# Substitutions in a minibinder designed against MsrB

The target was peptide methionine sulfoxide reductase MsrB from Escherichia fergusonii.

Target sequence: MANKPSVDDLKENLSEMQFYVTQKHGTEPPYTGRLLHNKRDGVYRCLVCDTPLFNSQSKYDSGCGWPSFYEPVNENSIRYLTDLSHGMERIEIRCGHCDAHLGHVFPDGPQPTGERYCVNSASLSFTDEKSGDQIKG

Starting binder sequence: MILDIAKEFMKYLGYSPEPWEIYDYLMSLAKIVDNSKDLEKKIKAAKAIDKLLDYIKKNYTEEEYSKYVEASKKLQKDVKKELKKLLKLR

Co-folded model of the target and the binder:
């Protein structure tokens, strides 16, 4: 059974925004995310548990103000939940391993999938394919 | 186009909790209504816009809502007109 970090560990190791997003289902302000304009080749991982979630090849510029992907690395990486809050009907996405909040998926995306995974930068870490450098969102 | 009208509506939405999520959701729906080739997606999106506007009218305070009453009425009128047109194509 994989162990999720404790709330106290997360509060110590995550920024206020990262904690708000991943643990309190918050949304970072648009156009503020560190990974929004990241063009490097590599893997976007869950900030909390390091599970691979998206490959850089599926990242695209949607103009919405958050990192956008048209598909995850595999469908089991993402947990999908209906979100009826605030008069909206959306599909929330969470890390399939640790349940950290990521964002939402919408049907206004590009080919090949038609899907837009709209993901908070503050829910991700990025591993550069060439250098191995890590950038936290 | 619904997208243009939705953008005008969003100019009146103040800095209330999560206005940018409402912005992204509304813009997504409006793009689907205007541009999708899938009739059922367009119908669902148009209904969702109408439902969102009803929710805002019902759940926002009179002070908050009064700021964008006319823009909300215009958007809702045009969305209902588009929905009626789409349902005839079904």
């Amino acid at each position: 059974m994989a162990n999720k970090p404790s709330v106290d560990d997360l509060k110590e190791n995550l920024s206020e925004m990262q904690f708000y997003v991943t643990q309190k289902h918050g949304t970072e302000p648009p156009y503020t995310g560190r990974l929004l304009h990241n063009k490097r080749d590599g893997v976007y991982r869950c900030l909390v548990c390091d599970t691979p979630l998206f490959n850089s090849q599926s990242k695209y510029d949607s103009g919405c103000g958050w990192p956008s992907f048209y598909e995850p690395v595999n469908e089991n990486s993402i947990r999908y939940l209906t979100d009826l809050s605030h008069g909206m009907e959306r599909i929330e996405i969470r890390c399939g391993h640790c349940d950290a909040h990521l964002g939402h998926v919408f049907p206004d995306g590009p080919q090949p999938t038609g899907e837009r995974y709209c993901v908070n930068s503050a829910s991700l870490s990025f591993t550069d394919e060439k250098s191995g450098d890590q950038i936290k969102g | 186009m619904i997208l243009d009208i939705a953008k005008e509506f969003m100019k009146y939405l103040g800095y209330s909790p999560e206005p940018w999520e409402i912005y992204d959701y509304l813009m997504s729906l409006a793009k689907i209504v205007d541009n999708s080739k899938d009739l059922e997606k367009k119908i669902k999106a148009a209904k969702a816009i109408d439902k969102l506007l009803d929710y805002i009218k019902k759940n926002y305070t009179e002070e908050e809502y009064s700021k964008y009453v006319e823009a909300s009425k215009k958007l809702q009128k045009d969305v209902k007109k588009e929905l009626k047109k789409l349902l005839k194509l079904r």

All structures and outcomes below were predicted by a model rather than measured, and real binding may differ.

## Round 1: E21D and S28E

For the E21D/S28E variant, we expected much weaker binding than for the starting design, which remained the template. In the binder's second helix, E21 had made a hydrogen bond to target T27 and a salt bridge with R90, while S28 had hydrogen-bonded to target D108. The variant could not be placed reliably. Aspartate may have fallen short of its partners, or D108 may have repelled the new glutamate, but these effects were not separated.

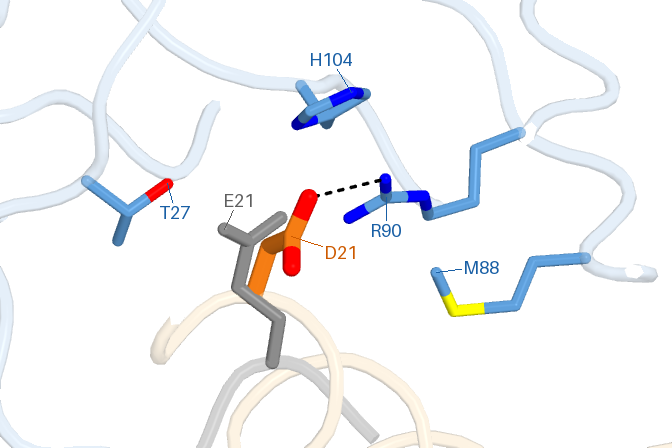
E21D near target T27, M88, R90 and H104, with the old side chain gray, the new one orange and target residues blue. Only one of the repeated predictions is pictured each time, with dashes for its possible hydrogen bonds; the text goes by what most predictions agree on, which may be fewer bonds.

## Round 2: D24L

The D24L variant was predicted to be a far worse binder than the template and was discarded. D24, in helix 2, had rested against target W66 and paired with R116. Leucine removed the charge and added hydrophobic bulk, but with no dependable model of the complex, this round alone could not show which mattered.

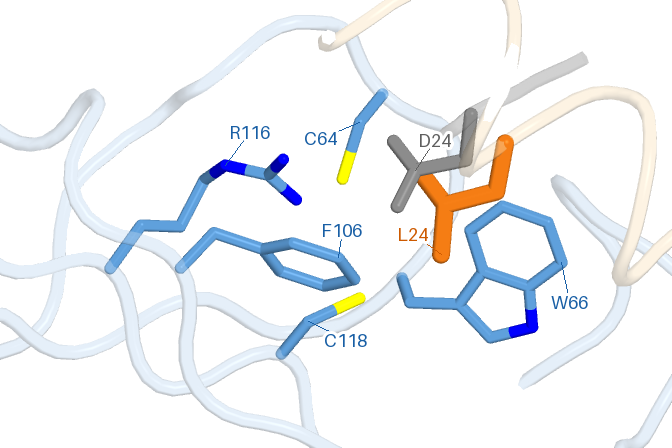
D24L with target C64, W66, F106, R116 and C118.

## Round 3: S28K

When S28K was made, predicted binding fell sharply, so serine stayed. The binder's S28 had hydrogen-bonded to target D108, whereas the lysine variant found no convincing bound arrangement. Although lysine complements aspartate in charge, it may have been too long for this site.

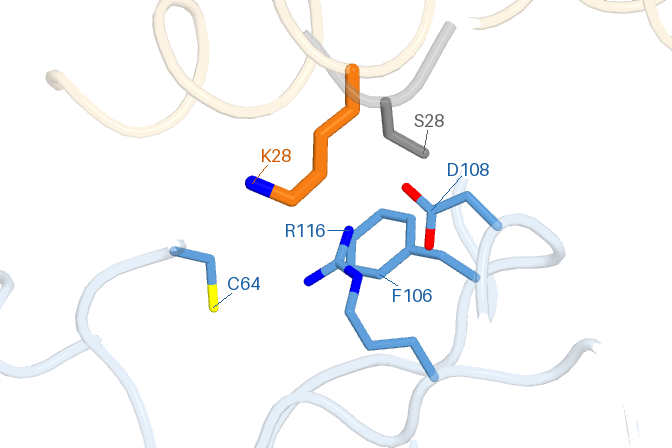
S28K with target C64, F106, D108 and R116.

## Round 4: D24A

Our model suggested that D24A left recognition of the target about the same, and the template was retained. Alanine lost the salt bridge to target R116 but still touched W66. Binder E18, W20 and Y23 gained contacts with target H86, T27 and W66, respectively, perhaps in compensation. The charge thus appeared dispensable, pointing to size or shape as leucine's problem.

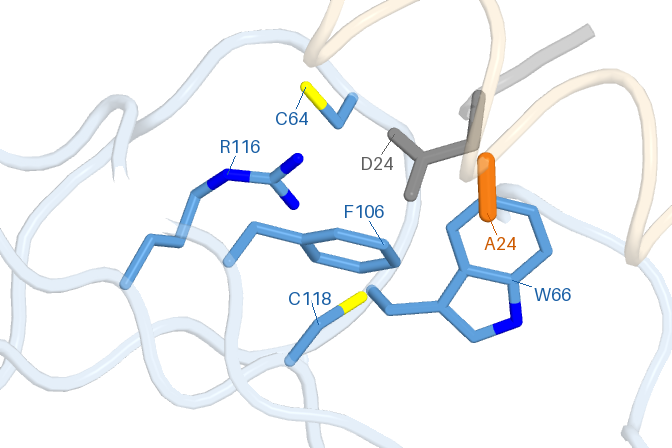
D24A with target C64, W66, F106, R116 and C118.

## Round 5: Y25F

For Y25F, the expected binding was far weaker than the template's, and tyrosine was kept. Y25, in helix 2, had lain against target M88 and R90 and hydrogen-bonded to the backbone of E89. Phenylalanine touched all three but lacked that bond. New contacts nearby, including those of binder D24 and S28 with target F106, apparently could not replace the anchoring hydroxyl.

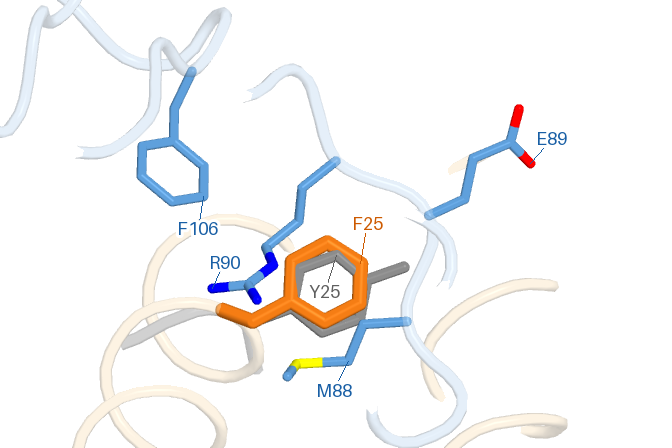
Y25F beside target M88, E89, R90 and F106.

## Round 6: Y55F

The Y55F variant was modelled as about as good a binder as the template and was not adopted. Either ring at this helix 3 position lay against target H86 and G87, suggesting that this hydroxyl, unlike that of binder Y25, contributed little.

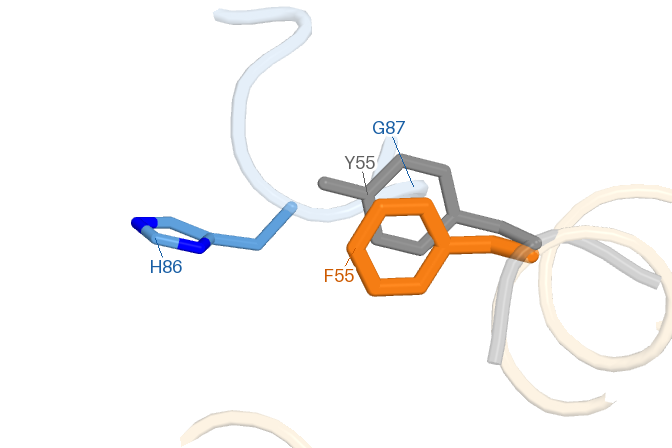
Y55F beside target H86 and G87.

## Round 7: W20Y and D24V

With W20Y and D24V together, predicted binding went down, and neither was kept. W20, in helix 2, had contacted target P29, P30 and W66; tyrosine lay along T27 through P30 but lost W66. Binder V24 touched target W66 and F106 without the R116 salt bridge. Either the smaller ring or valine's branching, which suits helices poorly, could have been responsible.

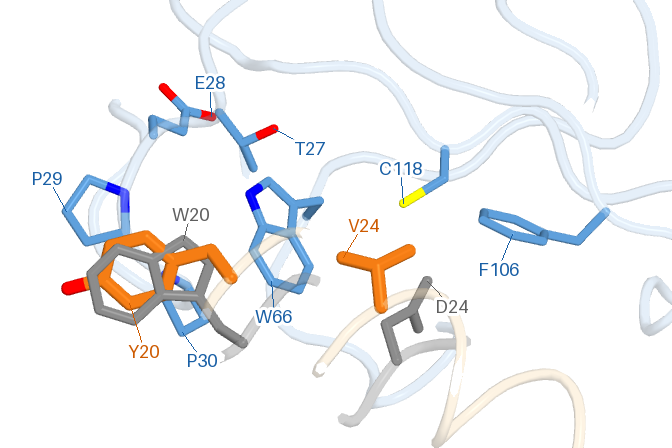
W20Y and D24V with target T27 through P30, W66, F106 and C118.

## Round 8: W20L and Y55Q

The model indicated that W20L with Y55Q severely hindered recognition, so the template stood. No trustworthy complex emerged. The pair removed the binder rings that had covered target P29, P30 and W66 on one side and H86 and G87 on the other. Losing those flat surfaces plausibly mattered, though neither substitution was tested alone.

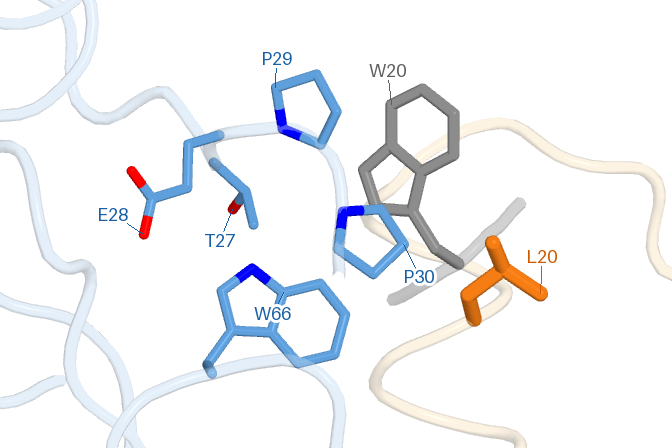
W20L with target T27 through P30 and W66.

## Round 9: M1N and F9M

For the M1N/F9M variant, we expected stronger binding, and it became the new template. Neither position, at the binder's N-terminus and in helix 1 respectively, touched the target consistently before or after. Binder I32 also lost its contact with target P107. The contacts did not explain the gain, and neither substitution could be credited individually.

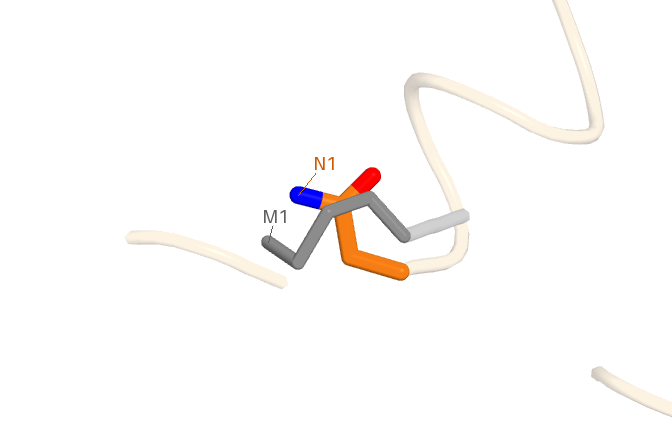
M1N, with no target residue near enough to draw.

## Round 10: M10E

The M10E variant was predicted to be a far better binder than the template and replaced it. Neither methionine nor glutamate at this helix 1 position made lasting contact with the target. An indirect effect on the binder's fold or surface charge was possible, but the interface offered no explanation.

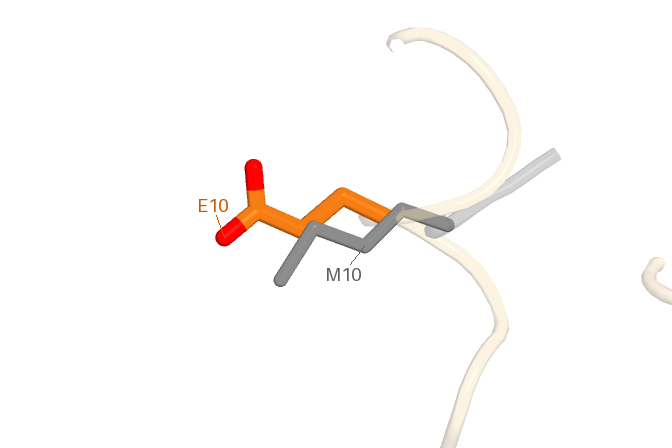
M10E, with no target residue close enough to show.

## Round 11: A48L

When A48L was introduced, computed binding declined, and alanine was retained. A48, in helix 3, had made no persistent target contact. Leucine reached target E89, which also gained a salt bridge with binder K51. However, binder Y25 lost its packing against E89 and F106, so the added contacts may have come at the expense of more valuable ones.

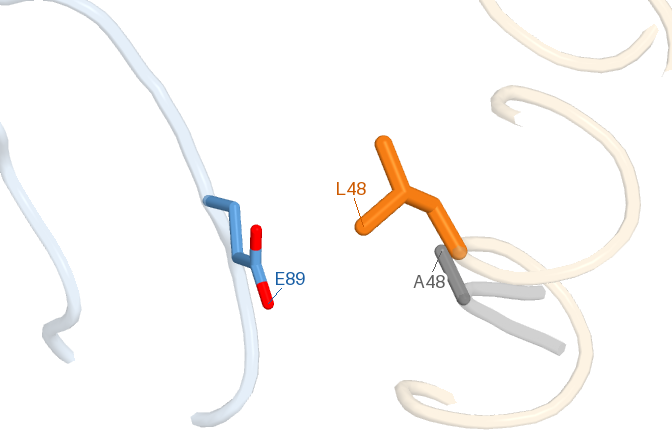
A48L beside target E89.

## Round 12: D24P

Our model suggested that D24P greatly impaired recognition, and it was rejected. Like alanine, proline kept contact with target W66 and gave up the R116 salt bridge; binder W20 also shifted from target Y31 to P29. Since alanine had been tolerated, the likelier cause was distortion of helix 2 by proline, which cannot donate a backbone hydrogen bond.

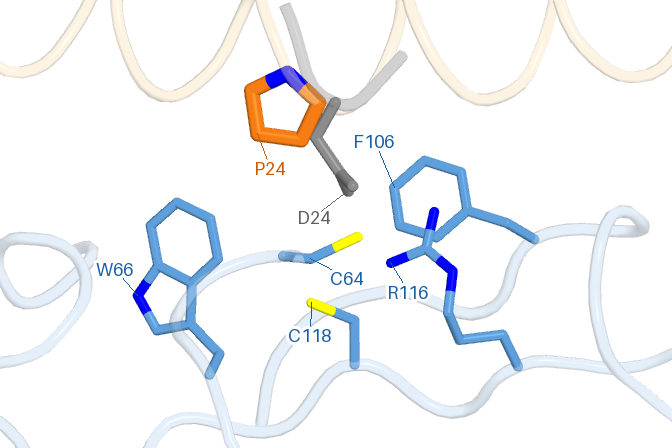
D24P with target C64, W66, F106, R116 and C118.

## Round 13: E21G and I22V

For E21G with I22V, binding was expected to be much weaker than the template's, and both were dropped. Glycine only grazed target T27, M88 and R90, losing glutamate's hydrogen bond and salt bridge, while valine preserved isoleucine's contact with M88. Binder E18 also lost a hydrogen bond to target H86. Glycine's missing side chain and flexibility were plausible causes, although valine could have contributed.

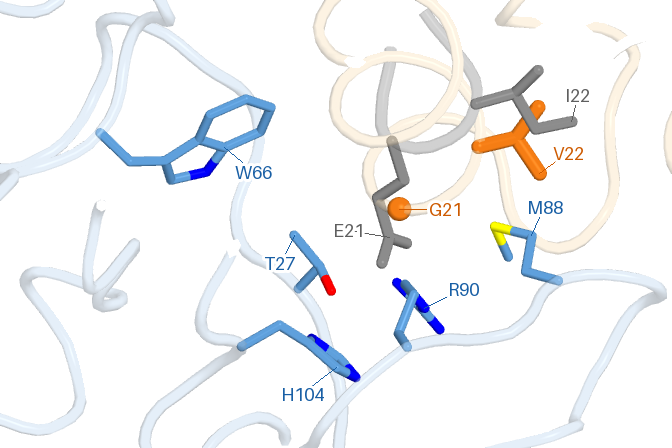
E21G and I22V with target T27, W66, M88, R90 and H104.

## Round 14: E21L

The E21L variant was modelled as a worse binder than the template and was set aside. Leucine touched target T27 and W66 but could not reproduce the hydrogen bond to T27 or the salt bridge with R90. Binder Y25 also lost contact with target F106. Hydrophobic packing seemed an incomplete replacement for glutamate's polar interactions.

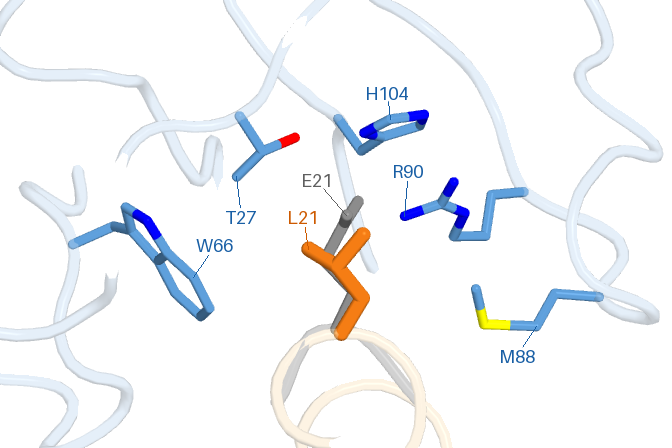
E21L with target T27, W66, M88, R90 and H104.

## Round 15: I22L

With I22L, predicted binding stayed roughly level, leaving the template unchanged. Both isomers rested against target M88 from helix 2, suggesting that the flexible methionine could accommodate either hydrophobic shape.

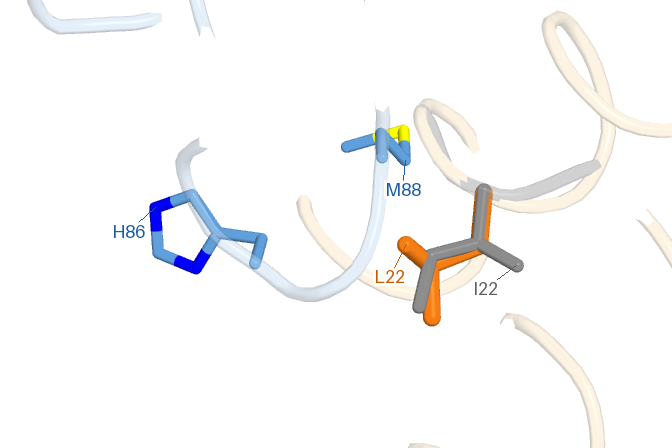
I22L beside target H86 and M88.

## Round 16: S28R

The model indicated that S28R strongly hindered recognition, and it was not carried forward. In this template, S28 sat against target F106 and D108. Arginine kept both contacts, but binder K31 lost its salt bridge with D108, and binder Y25 no longer touched F106. The long side chain may have crowded its neighbors, consistent with the earlier lysine and glutamate variants.

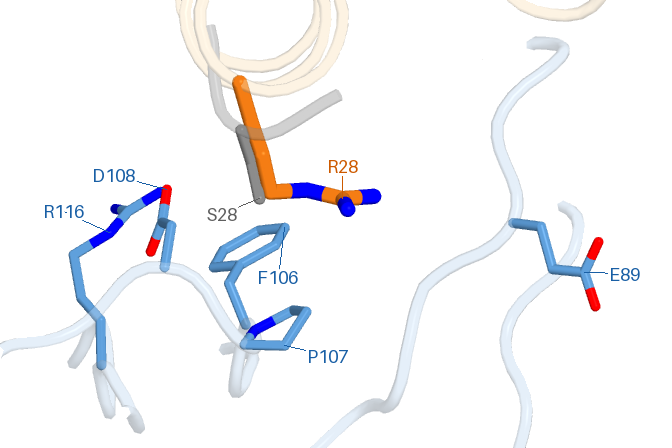
S28R with target E89, F106, P107, D108 and R116.

## The final design and the target's preferences

The best design carried M1N, F9M and M10E. It was predicted to bind far better than the starting design, with a confidently modelled interface.

Final binder sequence: NILDIAKEMEKYLGYSPEPWEIYDYLMSLAKIVDNSKDLEKKIKAAKAIDKLLDYIKKNYTEEEYSKYVEASKKLQKDVKKELKKLLKLR

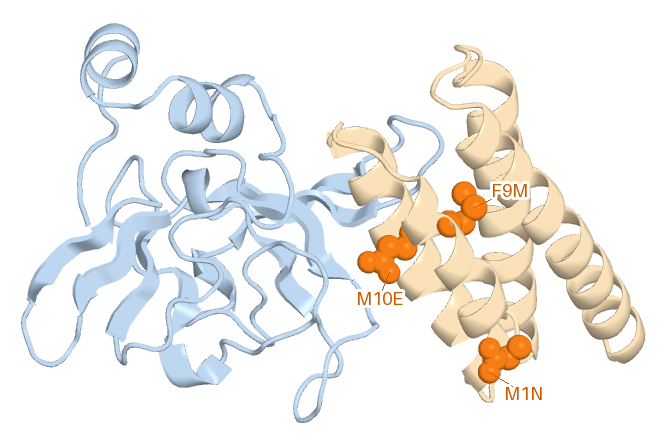
The final complex, with the target pale blue, the binder pale orange and side chains that differ from the start as orange spheres.

The predictions favored preserving the binding face of helix 2, as the gains all arose away from the interface. They preferred glutamate at binder position 21, reaching target T27 and R90, and tyrosine at 25, bonding to the target's E89 backbone. Tryptophan at 20 covered target P30, Y31 and W66, though its importance was tested only in paired substitutions. Binder E18 and K31, never varied, added polar links to target H86 and D108, respectively.

Other binder positions allowed some choice: isoleucine or leucine at 22 against target M88, aspartate or alanine at 24 against W66, and tyrosine or phenylalanine at 55 against H86 and G87. At 28, beside target F106 and D108, the small serine was preferred. The predictions disfavored long charged residues at 28, leucine or proline at 24, removal of the polar groups at 21 or 25, and the added bulk of leucine at 48.